The target is a LexA family protein from Pseudanabaena sp. PCC 6802.

Target sequence: MTLIPLDIDFSALIRLPLYLCPVSAGLPSKADDYVERYIDVPRWFVEHPSNTFAVRVSGDSMIGAGLCDGDIVLVDSAIEPTHDKIVVALIDGEETIKRLYMHDGQVKLVPENPNYDPISIHPETDCTIQGAIVWMLRSYV

Starting nanobody, numbered sequentially along the chain: QVQLQESGGGLVQPGGSLRLSCAASGSISYNGFMGWYRQPPGKQREWVATIYFGGFTMYADSVKGRFAISRDNAKNTVYLQMNDLKPEDTAVYYCNARQNGQRSWGQGTQVTVSS

Backbone model:
């Protein structure tokens, strides 16, 4: 395995909130009360600065997509949620990270782990998409 | 809380067309979804069409191919284009929104299809 150094320009950083728990799309008026910390990321990671935030991954339902417990993901609420995007969704008031399936007359939130079942989204389902995942950060230390 | 206002209902002959509009107070975000329901005379309210996040649409079998749901995010408005109308389409049509754990209904607009 060959390591290739990244040429990242750190002269342009964007400060993003890392939330303790997900919030609805659009930040609540008391967003500071839910912020674990702020993180500084290169600006080219962030297409929509005012619509991007960070959350931690909890659990293992998305390990097949490379998202592991404790990972930090960047979530962009300005990206239109379309088929095959990985999204943060609220279902019945509980947050989840899943792959969005909107195909063949079906709308589902699909785990990337065979131990979990897809969640079908029907017209009567209480579901809100908070945004699409655009980056993942993982620390091994 | 989102308030919804329907318009565009009326009397039309079989085979005709109507376009319903549903204007929302405040911003309808793409993070929820909206739809149309109808209540035929003497029957329970039934689902007609839904426009999900990303613009993906679904229809009840009874209207598939004849009705089209769409939205204009700039105008906070959802539309229902109804073509090839039949007497069984006669109903009060209601706009519905689901956003941030809340379910909102409009007041309804009457559609009557009569020869």
């Amino acid at each position: 395995m060959t390591l290739i150094p990244l040429d990242i320009d750190f002269s342009a950083l964007i400060r993003l909130p890392l939330y303790l728990c997900p919030v609805s799309a659009g930040l609540p008026s008391k967003a500071d009360d839910y912020v674990e910390r702020y993180i500084d990321v290169p600006r080219w990671f962030v297409e929509h600065p005012s619509n991007t935030f960070a959350v931690r991954v909890s659990g293992d339902s998305m390990i097949g997509a490379g998202l592991c417990d404790g990972d930090i993901v960047l979530v962009d609420s300005a990206i239109e949620p379309t088929h095959d995007k990985i999204v943060v969704a609220l279902i019945d008031g509980e947050e989840t990270i899943k792959r969005l399936y909107m195909h063949d007359g079906q709308v589902k939130l699909v785990p990337e782990n065979p131990n979990y079942d897809p969640i079908s989204i029907h017209p009567e389902t209480d579901c809100t998409i908070q945004g699409a995942i655009v980056w993942m950060l993982r620390s091994y230390v | 809380q989102v308030q919804l206002q329907e318009s565009g209902g009326g009397l039309v002959q079989p085979g005709g067309s109507l376009r319903l509009s549903c204007a929302a107070s405040g911003s309808i975000s793409y993070n929820g979804f909206m739809g149309w329901y109808r209540q035929p005379p003497g029957k329970q309210r039934e689902w007609v069409a839904t426009i999900y996040f990303g613009g993906f649409t679904m229809y009840a079998d009874s209207v598939k191919g004849r009705f089209a749901i769409s939205r204009d995010n700039a105008k906070n408005t959802v539309y229902l284009q109804m073509n090839d109308l039949k007497p069984e389409d006669t109903a009060v049509y209601y706009c519905n929104a689901r956003q941030n754990g809340q379910r909102s209904w409009g007041q309804g607009t009457q559609v009557t299809v009569s020869s």

All structures and binding outcomes here are model predictions, and experiments might tell a different story.

## Round 1: Two neighbours in CDR1

What do Tyr30Ser and Asn31Tyr do to the starting nanobody? Together they are predicted to diminish binding, and both are dropped. The binder's Tyr30 rests against target Ala78 and Pro81 and hydrogen-bonds to the Ala78 backbone, while its Asn31 pairs backbone to backbone with target Ile129. The variant cannot be placed reliably, so what becomes of these contacts is unknown.

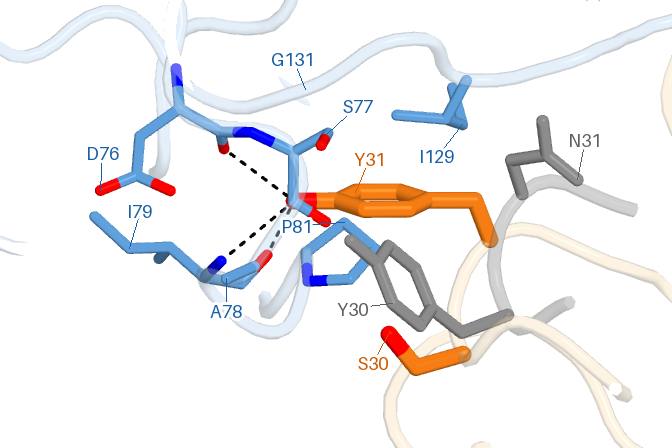
Tyr30Ser and Asn31Tyr, with old side chains in gray, new ones in orange and target residues, including Ala78, Pro81 and Ile129, in blue. Dashes in these pictures mark polar contacts in a single prediction; the text goes by what most predictions agree on, which may be fewer bonds.

## Round 2: Alanine and leucine in CDR2

How does the nanobody take Gly54Ala with Phe56Leu? It is predicted to bind worse, so the start remains the working design. Binder Gly54 grazes target Glu80, Pro81, Thr82 and Met102, and binder Phe56 lies across target Met102, His103, Gly105 and Val107. Leucine may cover that patch less well than a flat ring, though there is no dependable pose to check.

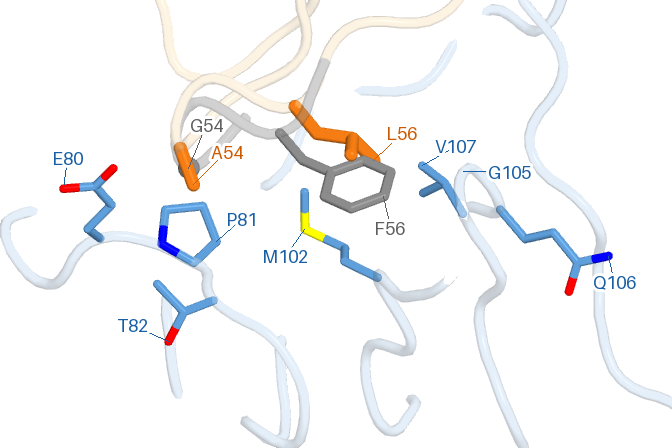
Gly54Ala and Phe56Leu near target Glu80, Pro81, Met102 and Val107.

## Round 3: Positions 53 and 54

What about Phe53Leu with Gly54Glu? The pair is predicted to be very damaging and is discarded. Binder Phe53 sits in a hydrophobic cluster of target Pro81, Leu100, Met102, Cys127 and Ile129. Leucine could underfill it, or the glutamate could be repelled by target Glu80. Without a reliable pose, both remain guesses.

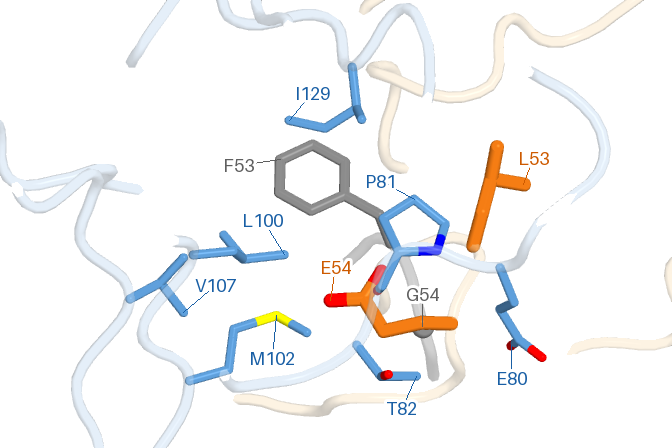
Phe53Leu and Gly54Glu, laid onto the earlier design's pose, with target Glu80, Pro81, Leu100, Met102 and Ile129.

## Round 4: Across three loops

What happens with Tyr30Ser, Phe56Ile, Arg98Lys and Gln99Ile? This variant is predicted to bind far worse, and the working design stays put. The edits remove two rings that lie against the target, along with an arginine that hydrogen-bonds to the backbone of target Glu124. Binder Gln99 only brushes target Thr128. The new complex is too uncertain to read, and no single edit can be blamed.

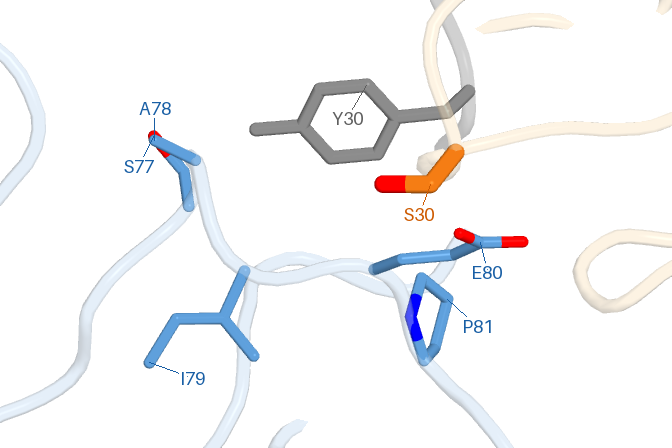
Tyr30Ser beside target Ser77 through Pro81.

## Round 5: Methionine at 33

What does Phe33Met do on its own? It is predicted to boost binding greatly and enters the working design. The phenylalanine leans only on target Pro123, whereas methionine also reaches Ile121 and Cys127. Its flexible, nonpolar chain probably follows this surface better than a rigid ring.

Other binder residues gain too: Asn31 and Arg103 hydrogen-bond to the backbones of target Ser77 and Glu124 respectively, and Phe53 meets target Val107.

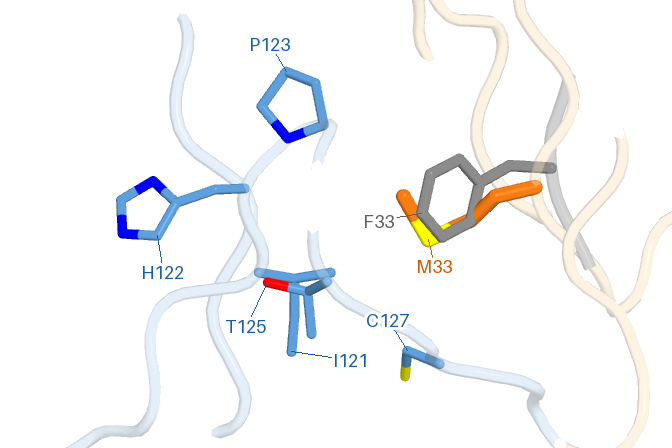
Phe33Met with target Ile121, Pro123 and Cys127.

## Round 6: Positions 31, 52, 56 and 98

How do Asn31Tyr, Tyr52Phe, Phe56Met and Arg98Leu fare together? The set is predicted to be damaging and is left behind. Binder Tyr31 keeps the backbone pairing with target Ile129 but lacks asparagine's side-chain bonds to the Ser77 and Ile129 backbones. Binder Phe52 cannot hydrogen-bond to target Ile121, and Met56 lets go of target Val107. Leucine at 98 forfeits arginine's bonds to the backbone of target Pro123, Glu124 and Thr125. Binder Arg103 picks up some of these, but the polar losses may outweigh that.

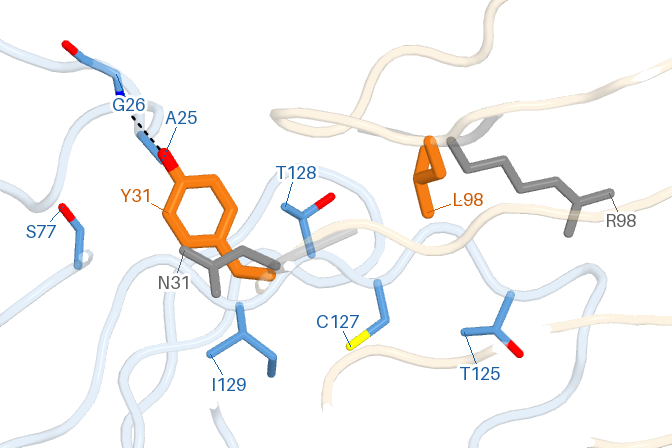
Asn31Tyr and Arg98Leu with target Ala25, Ser77, Thr125, Cys127 and Ile129.

## Round 7: Tryptophan at 52

What is the effect of Tyr52Trp alone? It is predicted to diminish binding sharply, so tyrosine stays. Binder Tyr52 nestles against target Val107 and Ile121 and hydrogen-bonds to the Ile121 backbone. The variant has no trustworthy pose, but the bulkier indole may simply not fit.

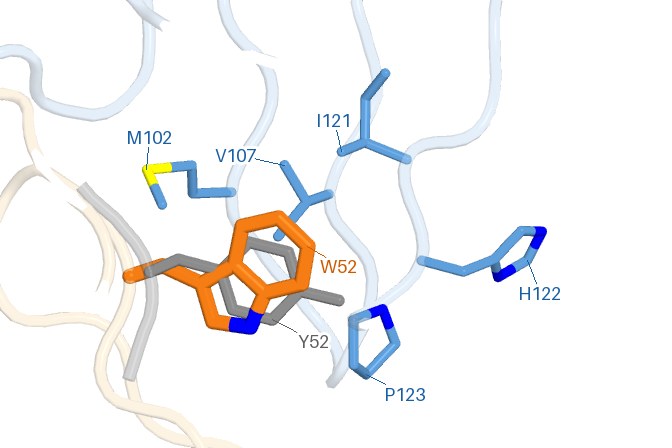
Tyr52Trp beside target Val107, Ile121, His122 and Pro123.

## Round 8: Serine at 33

And Met33Ser? The design is predicted to bind worse, and methionine is retained. Serine makes no lasting contact where methionine touches target Ile121, Pro123 and Cys127. Binder Tyr30 also slips off target Glu80 and Pro81, and binder Tyr52 moves its backbone-directed bond from target Ile121 to His122. With Round 5, this suggests that position 33 needs nonpolar reach as well as flexibility.

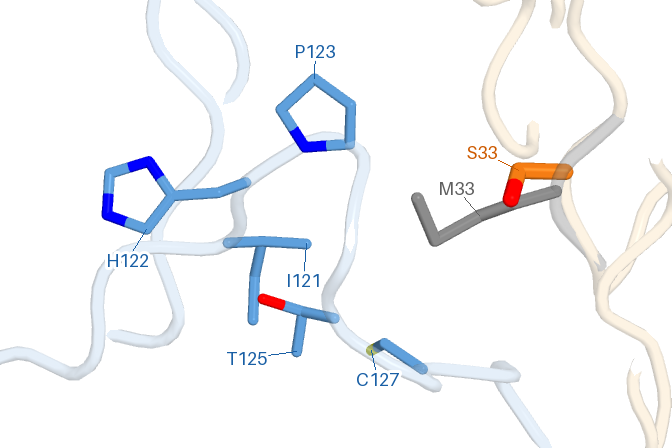
Met33Ser with target Ile121, Pro123 and Cys127.

## Round 9: Positions 30, 52, 54 and 98

Where do Tyr30His, Tyr52Phe, Gly54Arg and Arg98Leu lead? The combination is predicted to be highly damaging, and none of it is kept. The binder's Tyr30, Tyr52 and Arg98 all hydrogen-bond to the target backbone, which phenylalanine and leucine side chains cannot do. Arginine at 54 might also crowd target Glu80 and Pro81. With no clear placement for the variant, the cause stays open.

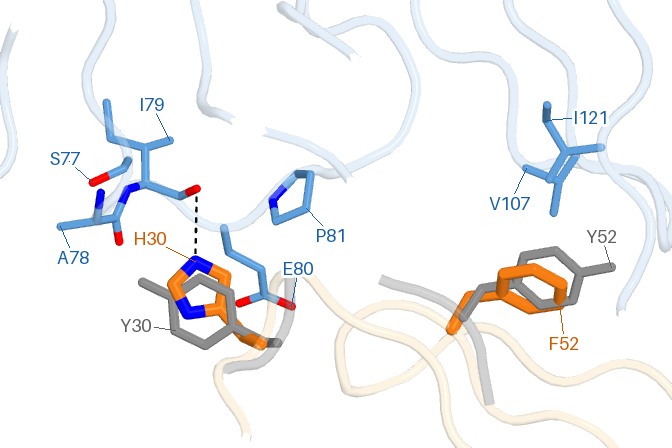
Tyr30His and Tyr52Phe with target Ala78, Glu80, Pro81, Val107 and Ile121.

## Round 10: Moving a hydroxyl

What if Tyr52Phe is paired with Phe56Tyr? This swap is predicted to be advantageous, and both edits join the working design. Binder Phe52 gives up the hydrogen bond to target Ile121, but still lies against Val107 and Ile121 and now also meets His122 and Pro123. Binder Tyr56 keeps a ring on target Met102 and Val107, adds His103 and hydrogen-bonds to the Gly105 backbone. Broader packing, the new bond or both could account for the gain.

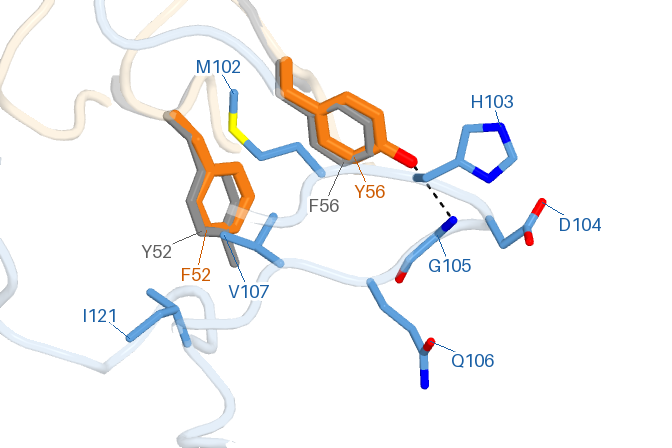
Tyr52Phe and Phe56Tyr with target Met102, His103, Gly105, Val107 and Ile121.

## Round 11: Pairs in CDR1 and CDR3

What comes of Tyr30Val, Asn31Gln, Asn100Ser and Arg103His? They are predicted to diminish binding and are set aside. Binder Val30 touches target Glu80 and Pro81, and Ser100 preserves a backbone bond to target Thr128. The longer Gln31 still pairs with target Ile129, but its side chain bonds to the target backbone at Gln130 instead of Ser77 and Ile129.

Histidine at 103 loses arginine's salt bridge with target Asp126 and its bond to the Glu124 backbone. Binder Met33 also parts from target Pro123 and Cys127. Any of these losses could matter.

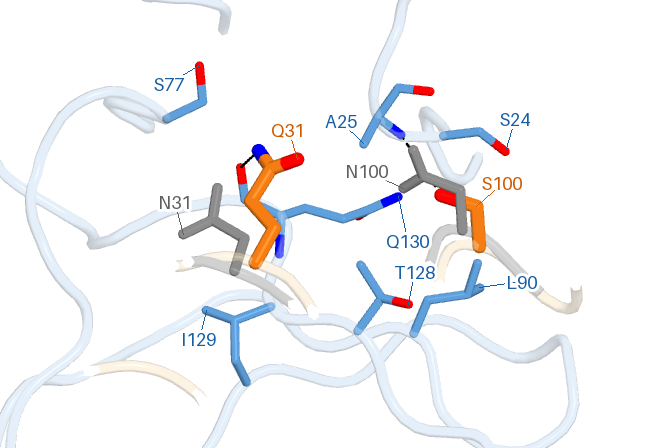
Asn31Gln and Asn100Ser with target Ser77, Thr128, Ile129 and Gln130.

## Round 12: Positions 30, 32, 98 and 99

How does the design respond to Tyr30Ser, Gly32His, Arg98Lys and Gln99Ile? It is predicted to bind better, and all four edits carry forward. Binder Ser30 hydrogen-bonds to target Glu80 and touches Pro81, while His32 leans on target Thr128, where glycine has no stable contact. Binder Lys98 loses arginine's salt bridges to target Glu124 and Asp126, but still bonds to the Pro123 backbone and uses its own backbone to bond with Thr128. Isoleucine at 99 stays peripheral, and binder Tyr37 gains a bond to the target's Pro123 backbone.

Three of these edits also appear in Round 4, with a different companion and background, so a group's outcome is a poor guide to each member.

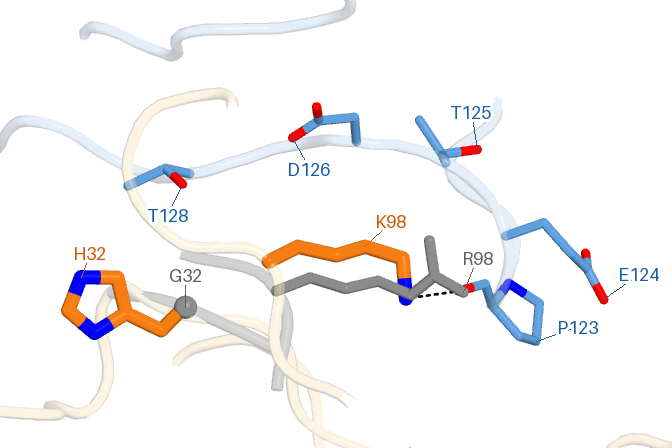
Gly32His and Arg98Lys with target Pro123, Glu124, Asp126 and Thr128.

## Round 13: Rings at 31 and 99

What do Asn31Phe and Ile99Tyr bring? The pair is predicted to be damaging and is not adopted. Binder Phe31 touches target Ser77, Pro81 and Ile129 and keeps the backbone pairing, but cannot hydrogen-bond to Ser77 as asparagine does. Binder Ser30 also loses target Pro81. Since position 99 only skims target Thr128 either way, position 31 is the likelier cause.

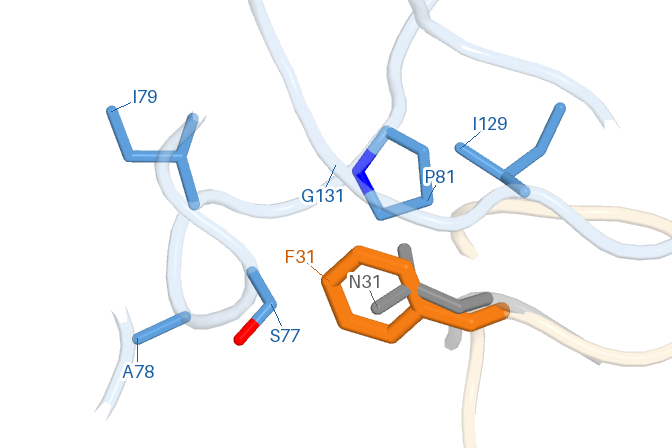
Asn31Phe with target Ser77, Pro81 and Ile129.

## Round 14: Asparagine at 29

How does Ser29Asn fare? It is predicted to be tolerated, with binding about the same, and the working design keeps serine. Neither side chain holds a contact with the target, which fits that outcome.

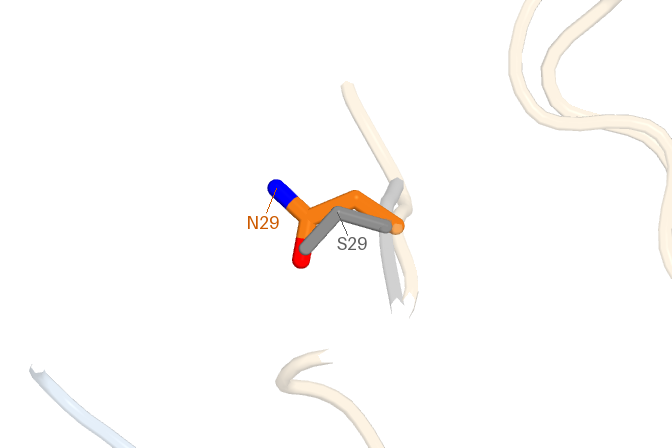
Ser29Asn, with no target residue near enough to draw.

## Round 15: Valine at 34

What about Met34Val? Predicted binding is essentially unchanged, so the edit is not taken up. Unlike its neighbour Met33, binder residue 34 does not steadily engage the target as either methionine or valine.

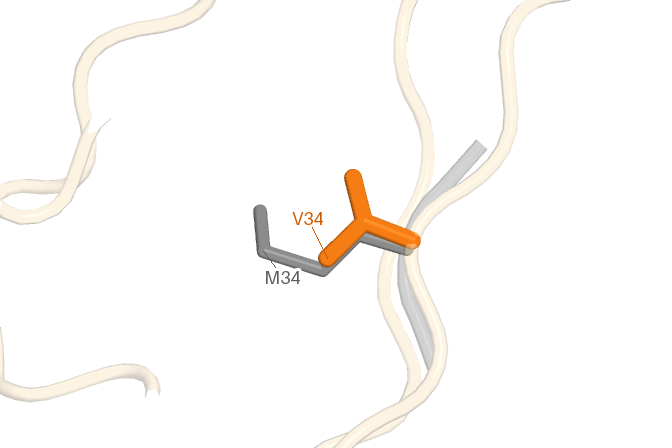
Met34Val, with no target residue within drawing range.

## Round 16: Positions 29 and 103

What happens when Ser29Asn comes with Arg103Thr? The pair is predicted to be neutral, leaving the working design as it is. Binder residue 29 again stays clear of the target. Threonine at 103 loses arginine's bond to the backbone of target Glu124 and only grazes Asp126, which suggests that this bond is dispensable here.

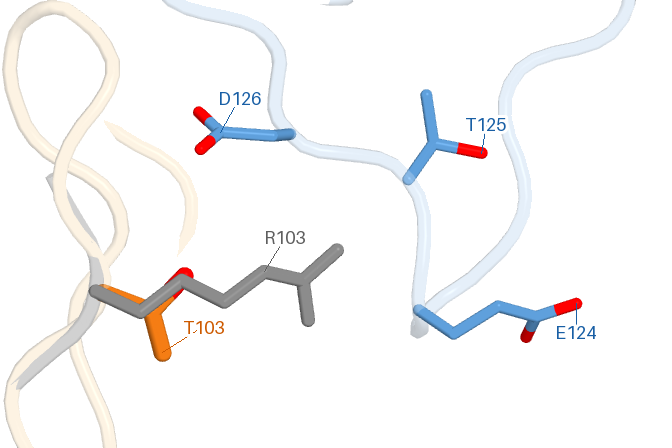
Arg103Thr near target Glu124, Thr125 and Asp126.

## What this target wants from a binder

The best design overall comes from Round 12 and is predicted to bind far better than the start, with a confidently modelled interface. It carries Tyr30Ser, Gly32His, Phe33Met, Tyr52Phe, Phe56Tyr, Arg98Lys and Gln99Ile.

Final sequence: QVQLQESGGGLVQPGGSLRLSCAASGSISSNHMMGWYRQPPGKQREWVATIFFGGYTMYADSVKGRFAISRDNAKNTVYLQMNDLKPEDTAVYYCNAKINGQRSWGQGTQVTVSS

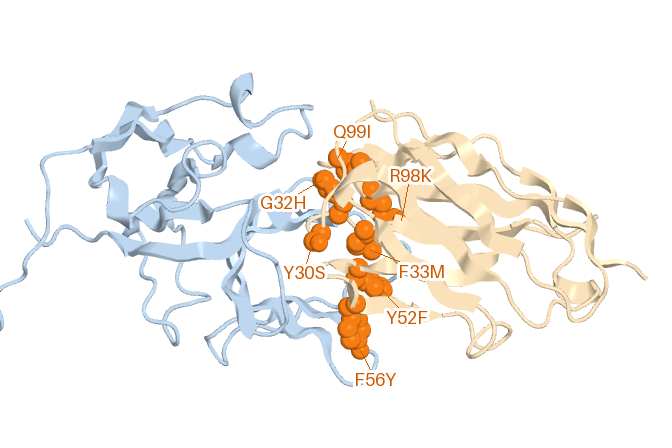
The whole final complex, with the target in pale blue, the binder in pale orange and side chains that differ from the start as orange spheres.

The predictions favor a closely fitted hydrophobic centre. The clearest case is a flexible methionine at binder position 33, spanning target Ile121, Pro123 and Cys127. Beside it they favor aromatic rings in CDR2: Phe52 on target Val107 and Ile121 through Pro123, Phe53 in the cluster around target Leu100 and Ile129, and Tyr56 on target Met102 with a bond to the Gly105 backbone.

Around that centre, they favor polar residues that can hydrogen-bond to the target's backbone, notably Asn31 at target Ser77 and Ile129, and a long, basic side chain at 98 by target Pro123. Binder Ser30 and His32 add contacts with target Glu80 and Thr128, although their benefit is seen only as part of a group. Binder positions 29, 34 and, in the final setting, 103 accept the substitutions tried there.

The predictions argue against serine or phenylalanine at binder position 33 and tryptophan at 52. On weaker evidence, from combined edits only, they also disfavor replacing Asn31, enlarging Gly54, removing the ring at 53 or 56, and putting leucine at 98.